Student: The target is a blue (type 1) copper domain-containing protein from Pseudomonadota.

Target sequence: MNRIIPLVILVLFSTNGFSAASHSQLEHDFGKPGDADKVSRIIKLTQVDNMFLPAEVTVTEGETVRFVVKNGGNHKHEMLISSMAELKKAANMRRMYPDKEHTEAYLLQLEPGEQKELVWQFSTAGTVDFACPLPGHFKKMRGKIIVEKK

Starting minibinder: QVYKYDVSNFTKSDEFALADYLFKEGKKSKNKALAIAQVRSYEQSVRKYVSEKEGKDVLAKIEKYIAKLQAQ

Predicted starting complex, target first:
């Protein structure tokens, strides 16, 4: 009878409304790292000083996408996929702590001429934001991913 | 060295935004010959819209820009 207590813990776990609450860095409202073996689309993005081209892309809910990002400008740029609230926080952090390293799975950092890839899975219909949060870039260097319902 | 952009996935609006970027960068450039070459290399991408007013306006801007730099 006392050995059933682990099942009570499982029930408590299931009541948490897990999908909507504050979660680990691996589970975000804007999606999660995708499985490279499940990529259904490749989306190319070009950076210049200071914009993304295109700055708006459309994907399907549940889709795993490979972003191929090339920096065609003369300055270092980033691509950070997030919510606008989190992008604002990231921009403030870069301004206040310019030497801090960043290792988020939803971040690319590109020197002029570099090309890098990011595999991302979109789980919820709506709008996902992206930007370069570097000092002086953030206000103008933004884009969005429109996640359409299946 | 002229940078070659992959514009295969650009909308019309994206191609015009790149043209505007190249004008602004060329105006700041100390190398006017390279700036002209960069704008001319992109001109063909814009010419596919020559039948539209916005495309005609961008092409006219390119020619005025090149003429201005050549007169310097």
């Amino acid at each position: 009878m006392n050995r059933i207590i682990p099942l009570v813990i499982l029930v408590l776990f299931s009541t948490n409304g897990f999908s909507a609450a504050s979660h680990s860095q691996l589970e975000h409202d804007f999606g999660k790292p995708g499985d490279a073996d499940k990529v259904s689309r490749i989306i190319k993005l070009t950076q210049v000083d200071n914009m993304f081209l295109p700055a708006e892309v459309t994907v399907t809910e549940g889709e795993t996408v490979r972003f191929v990002v090339k920096n065609g400008g003369n300055h270092k740029h980033e691509m950070l996929i997030s919510s606008m609230a989190e992008l604002k926080k990231a921009a403030n952090m870069r301004r206040m702590y310019p030497d801090k390293e960043h290792t988020e799975a939803y971040l690319l950092q590109l020197e002029p001429g570099e090309q890098k890839e990011l595999v991302w899975q979109f789980s919820t219909a709506g709008t996902v934001d992206f930007a370069c949060p570097l000092p002086g870039h953030f206000k103008k260097m933004r884009g969005k991913i429109i996640v359409e319902k299946k | 060295q002229v940078y070659k952009y992959d514009v295969s996935n650009f909308t019309k609006s994206d191609e015009f935004a790149l043209a505007d970027y190249l004008f602004k960068e060329g105006k700041k450039s100390k190398n006017k010959a390279l700036a002209i070459a960069q704008v001319r290399s992109y001109e063909q991408s814009v010419r596919k819209y020559v039948s539209e007013k916005e495309g005609k306006d961008v092409l006219a801007k390119i020619e005025k820009y090149i003429a201005k730099l050549q007169a310097q």

Tutor: Every structure and every effect on binding described here comes from computation, not from measurement.

Student: What does D14->M/Y21->E do to the binder?

Tutor: Predicted binding is greatly reduced, with no reliable pose. On the binder's first helix, D14 rests against target L53 and P54, while Y21 lies on target V48 and D49 and hydrogen-bonds to D49. Glutamate would put a negative charge beside that aspartate, though either change could be responsible.

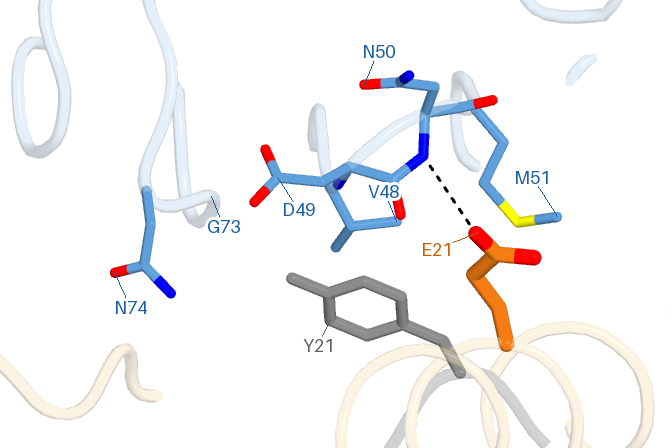
Binder Y21->E near target V48 and D49, with the old side chain gray, the new one orange and target residues blue. Throughout, dashed lines are the polar contacts of just the one model drawn; the text goes by what most predictions agree on, which may be fewer bonds.

Student: And A17->G/Y21->I?

Tutor: This is predicted to be very harmful, and the binder's placement becomes uncertain. A17 touches target M51. Glycine removes its methyl group and tends to loosen helices, while isoleucine cannot supply Y21's hydrogen bond.

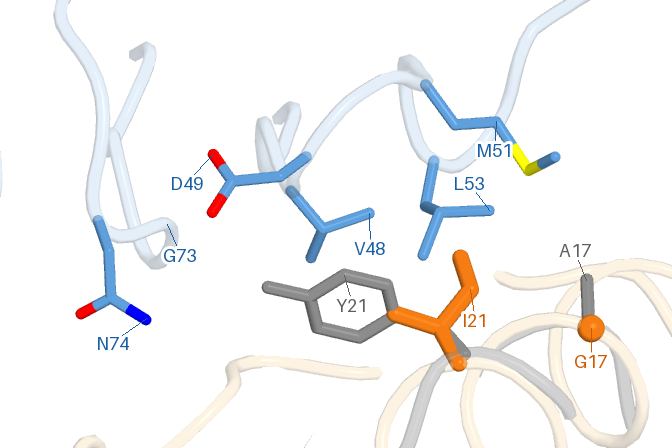
Binder A17->G/Y21->I beside target V48, D49 and M51.

Student: What about Y3->W/A17->G?

Tutor: Predicted binding is reduced. Y3, in the binder's opening loop, lies against target K70 and G72, but tryptophan keeps only K70. G17 hardly reaches target M51. Binder Y5 also loses target V48 and G72, including a backbone hydrogen bond, although D14 gains one to target A55.

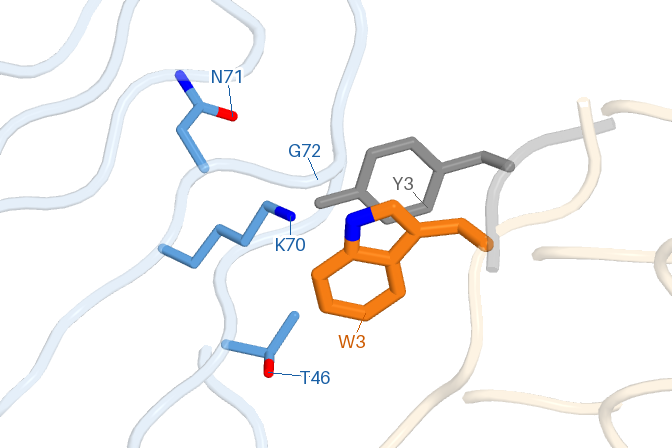
Binder Y3->W near target K70 and G72.

Student: How does D14->F/L18->W fare?

Tutor: It is predicted to be severely harmful, leaving no dependable pose. Binder D14 and L18 sit a helical turn apart, both against target L53, so large rings there may crowd the interface.

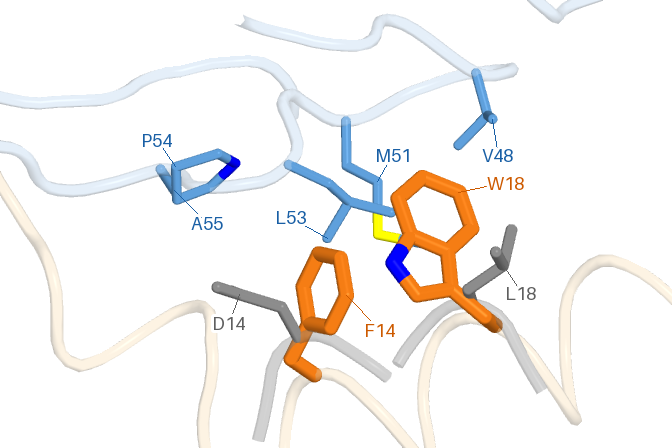
Binder D14->F/L18->W, overlaid on the earlier pose, near target L53 and P54.

Student: And F10->I/L18->R?

Tutor: Predicted binding falls sharply, and no clear pose emerges. F10, in the binder's loop, covers target T46 and L53. Isoleucine offers less surface, and arginine brings charge to the hydrophobic L53. Either could matter.

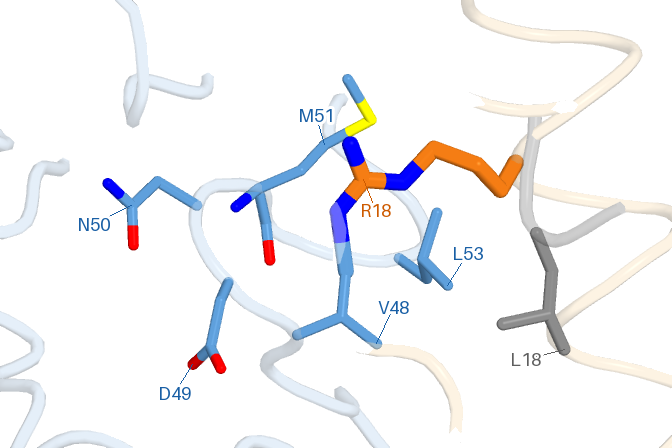
Binder L18->R near target M51 and L53.

Student: What happens with A17->P/E25->M?

Tutor: The pair is predicted to be very harmful. P17 still touches target M51, and M25 grazes target N74, removing a negative charge near target D49. Binder D14 gains a hydrogen bond to target A55, but Y5 loses its packing on target G72, and F10 on T46. Proline may distort the helix.

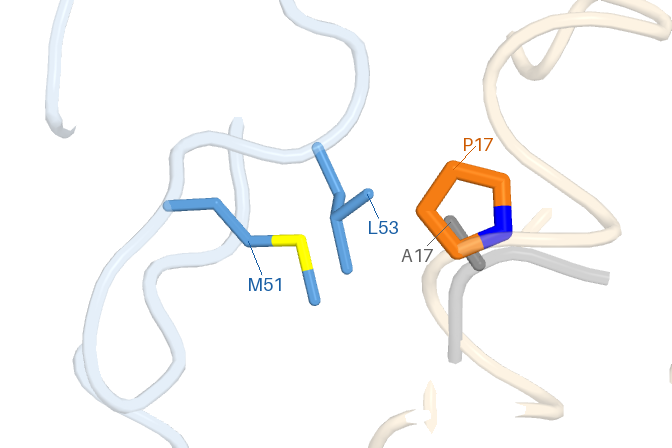
Binder A17->P beside target M51 and L53.

Student: And Y3->F/E25->K?

Tutor: Predicted binding is improved, and this becomes the template. F3 keeps target K70 and G72 and adds N71. K25 hydrogen-bonds to target N74 and replaces the charge that probably repelled target D49. Binder F10 loses target T46. The gain cannot be assigned to either change alone.

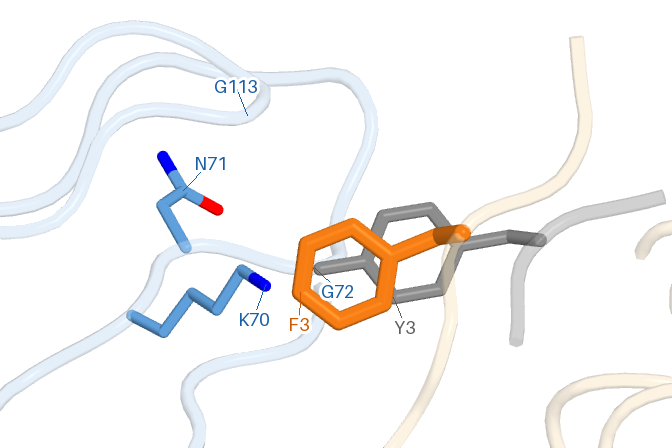
Binder Y3->F against target K70, N71 and G72.

Student: What does F3->L do to that template?

Tutor: On its own, it is predicted to be very harmful. Leucine retains only target G72, giving up K70 and N71, and binder K25 loses its hydrogen bond. A flat ring seems better able to span this patch.

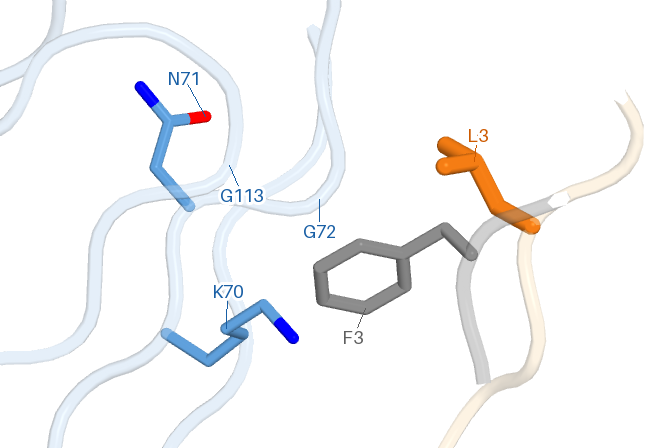
Binder F3->L near target K70, N71 and G72.

Student: How about F10->Y/Y21->A?

Tutor: Predicted binding is much reduced, without a trustworthy pose. Tyrosine adds a hydroxyl where F10 now meets target L53 and P54. Alanine removes the ring and hydroxyl that engage target V48 and D49.

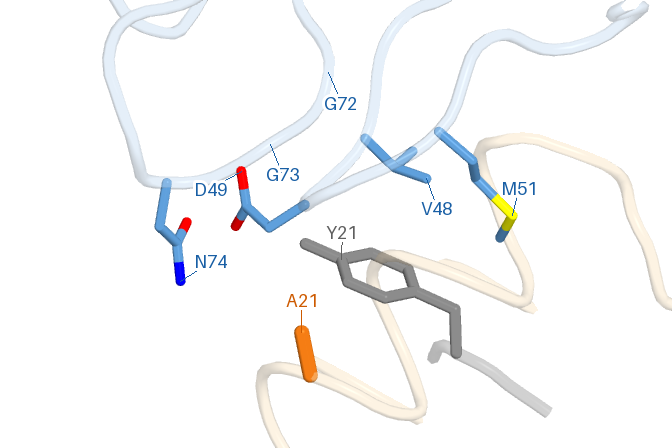
Binder Y21->A, overlaid on the earlier pose, near target V48 and D49.

Student: And F3->Y/N9->D?

Tutor: This is predicted to be strongly harmful, with the pose unresolved. Binder N9, in the loop, hydrogen-bonds to the backbone of target K44, and aspartate lacks its side-chain donor. Since the starting design docks with Y3, I suspect position 9 more.

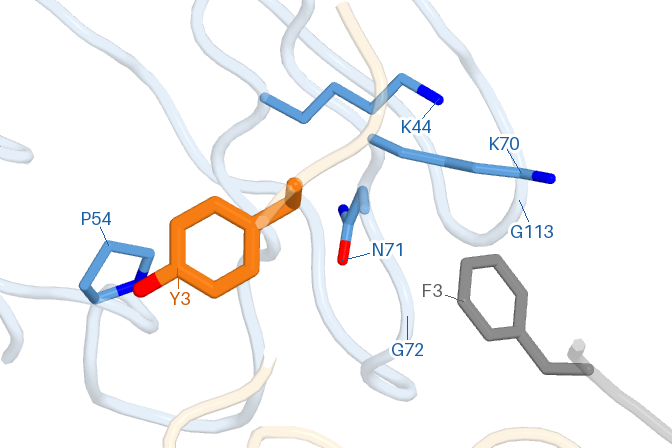
Binder F3->Y, overlaid on the earlier pose, near target K70, N71 and G72.

Student: What about D6->N/D14->I?

Tutor: Predicted binding drops steeply, and no convincing pose remains. D6, also in the binder's loop, forms a salt bridge with target K44, which neutral asparagine cannot make. The branched isoleucine may also fit poorly against target L53 and P54.

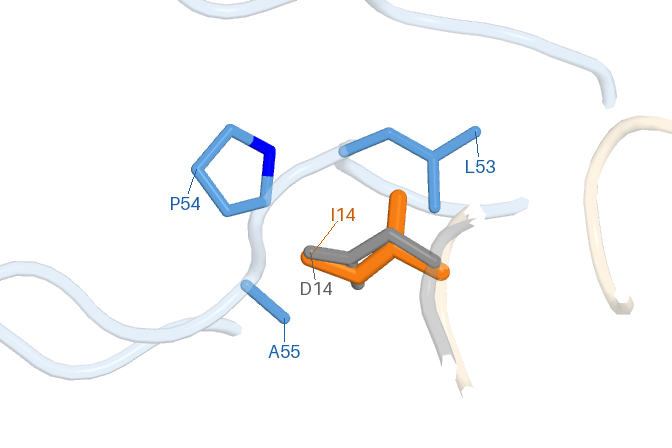
Binder D14->I, overlaid on the earlier pose, near target L53 and P54.

Student: And D6->M/K25->E?

Tutor: Together they are predicted to be very harmful, giving no reliable placement. Methionine cannot form the salt bridge with target K44, and glutamate replaces the lysine bonded to target N74, restoring negative charge near target D49.

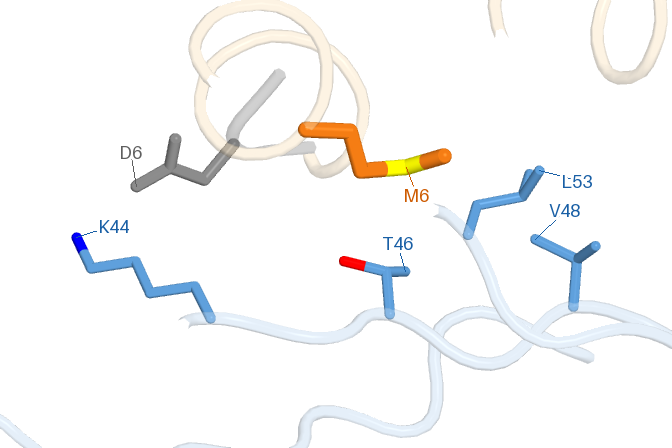
Binder D6->M near target K44 and T46.

Student: What does D6->E do alone?

Tutor: Predicted binding is greatly reduced. The binder docks differently, and E6 has no lasting target contact in place of the salt bridge with K44. The charge is the same, so aspartate's shorter reach probably matters.

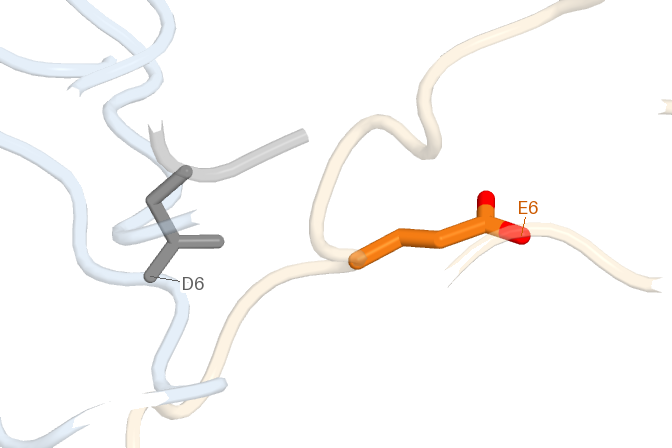
Binder D6->E, with the old binder overlaid on the new pose and no target residue close enough to draw.

Student: And D6->N/L18->V?

Tutor: This is predicted to be harmful. The binder adopts another pose, in which N6 makes no consistent contact and V18 meets target T46 instead of L53. Losing the salt bridge and shortening the leucine could both contribute.

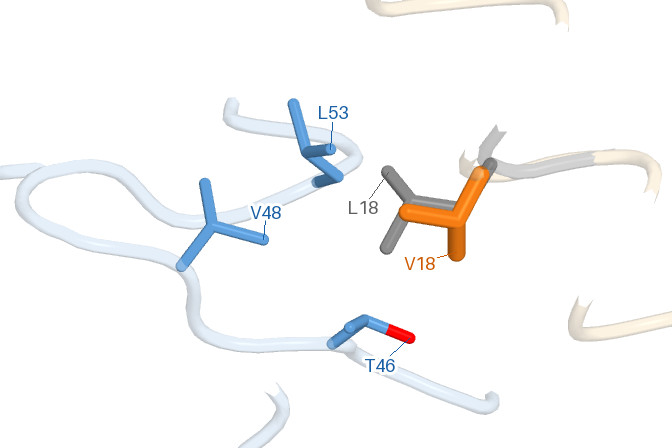
Binder L18->V near target T46, V48 and L53, with the old binder overlaid on the new pose.

Student: How does D14->Q/K25->E turn out?

Tutor: Predicted binding is sharply reduced. The pose shifts: Q14 trades target P54 for M51 while keeping L53, and E25 only brushes target K70, losing the bond to N74. Binder Y21 gains target T46, but F3 comes away from target K70, N71 and G72.

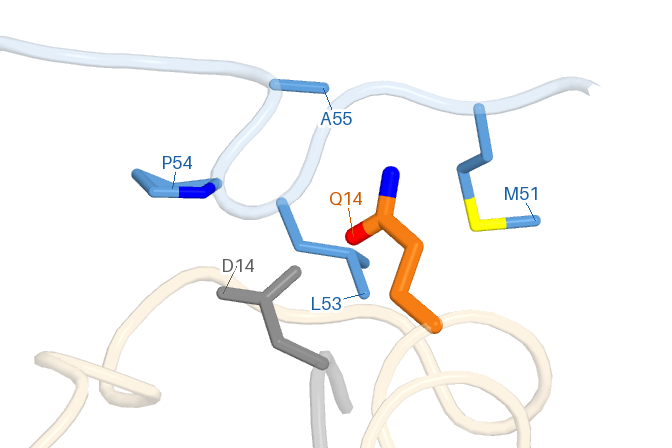
Binder D14->Q near target M51, L53 and P54.

Student: What about A19->L?

Tutor: It is predicted to be helpful and joins the template. Neither residue at this helix position touches the target consistently, so contacts do not explain the gain. Leucine might stabilize the binder's own fold.

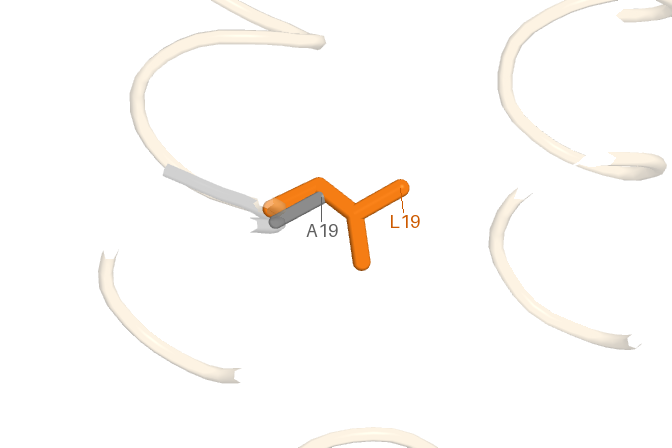
Binder A19->L, with no target residue close enough to draw.

Student: And L18->W alone?

Tutor: Predicted binding is much reduced, with no credible pose. Tryptophan is hydrophobic, like the leucine resting on target L53, so its bulk or shape is the likely problem. That could also account for the earlier D14->F/L18->W result.

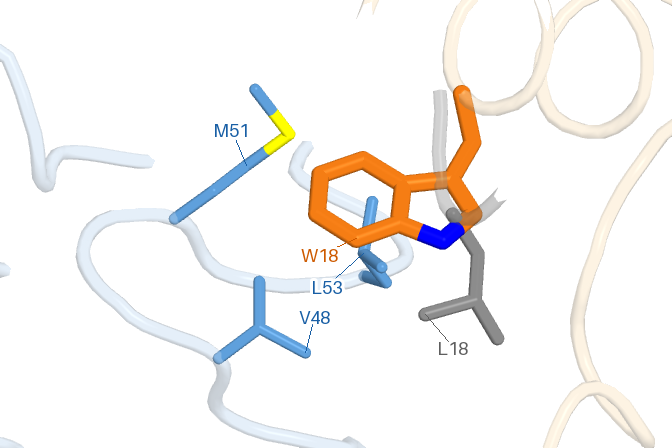
Binder L18->W near target V48, M51 and L53.

Student: What does N9->V/A17->M do?

Tutor: It is predicted to be very harmful. V9 still touches target K44 but loses the backbone hydrogen bond. M17 keeps target M51 and adds L53. The missing bond or the extra bulk may outweigh that added contact.

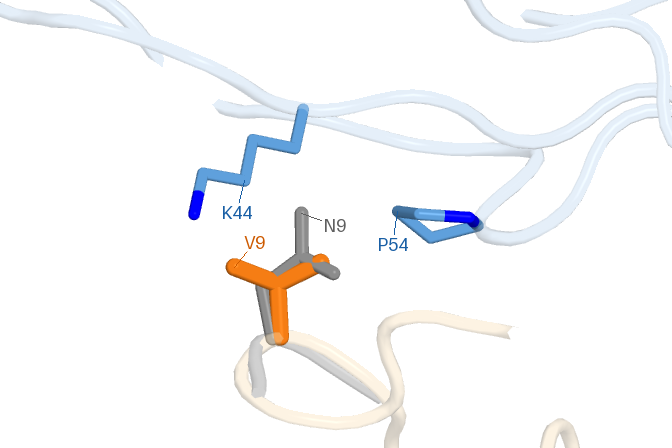
Binder N9->V near target K44 and P54.

Student: And N9->Q/K25->R?

Tutor: Predicted binding is improved, and both changes are kept. Q9 preserves the hydrogen bond to target K44's backbone and adds one to I42's, plausibly through its longer reach. R25 stays positive but only skims target G72, G73 and N74, losing lysine's hydrogen bond. Binder F3 gains target G113. The contacts point toward Q9, but neither change is tested alone.

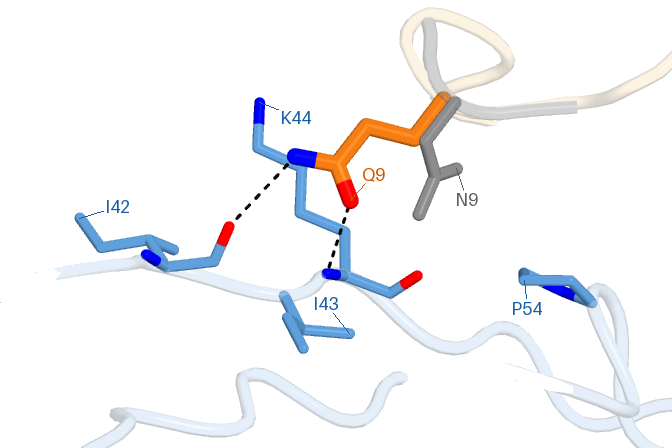
Binder N9->Q beside target I42 and K44.

Student: Which design is best overall?

Tutor: This last template, carrying Y3->F/N9->Q/A19->L/E25->R. Its predicted binding is greatly improved over the start, and its interface is modelled with confidence.

Final sequence: QVFKYDVSQFTKSDEFALLDYLFKRGKKSKNKALAIAQVRSYEQSVRKYVSEKEGKDVLAKIEKYIAKLQAQ

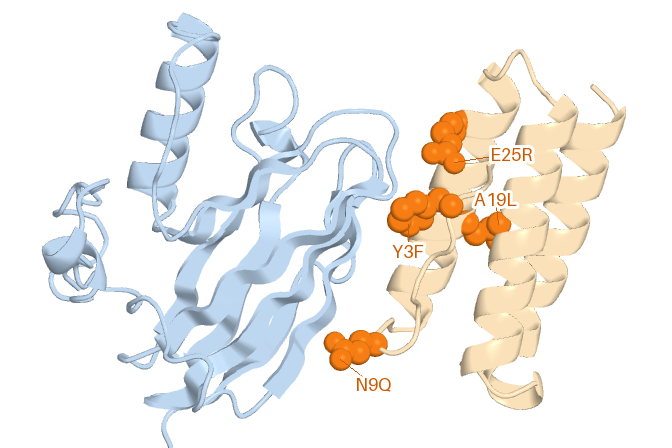
The final complex, with the target pale blue, the binder pale orange and side chains that differ from the start as orange spheres.

Student: So what does this target want from a binder?

Tutor: In the binder's loop, the predictions favor phenylalanine at 3 against target K70, N71 and G72, aspartate at 6 for the K44 salt bridge, and an amide at 9 to bond with the target's strand backbone. Y5 and F10 cover target T46, V48 and L53, though Y5 is never varied and F10 never alone.

On the helix, they favor keeping D14, a small A17 and a medium-sized hydrophobic L18 over target M51, L53 and P54, with Y21 packing on V48 and bonding to D49. They also favor leucine at 19, away from the interface, and a positive residue at 25. Support for positions 14, 17, 21 and 25 comes only from paired changes.

The clearest things to avoid are leucine at 3, glutamate at 6 and tryptophan at 18, each predicted to be very harmful alone. Less directly, the predictions argue against glycine or proline at 17, losing the amide at 9 or tyrosine at 21, and placing negative charge near target D49.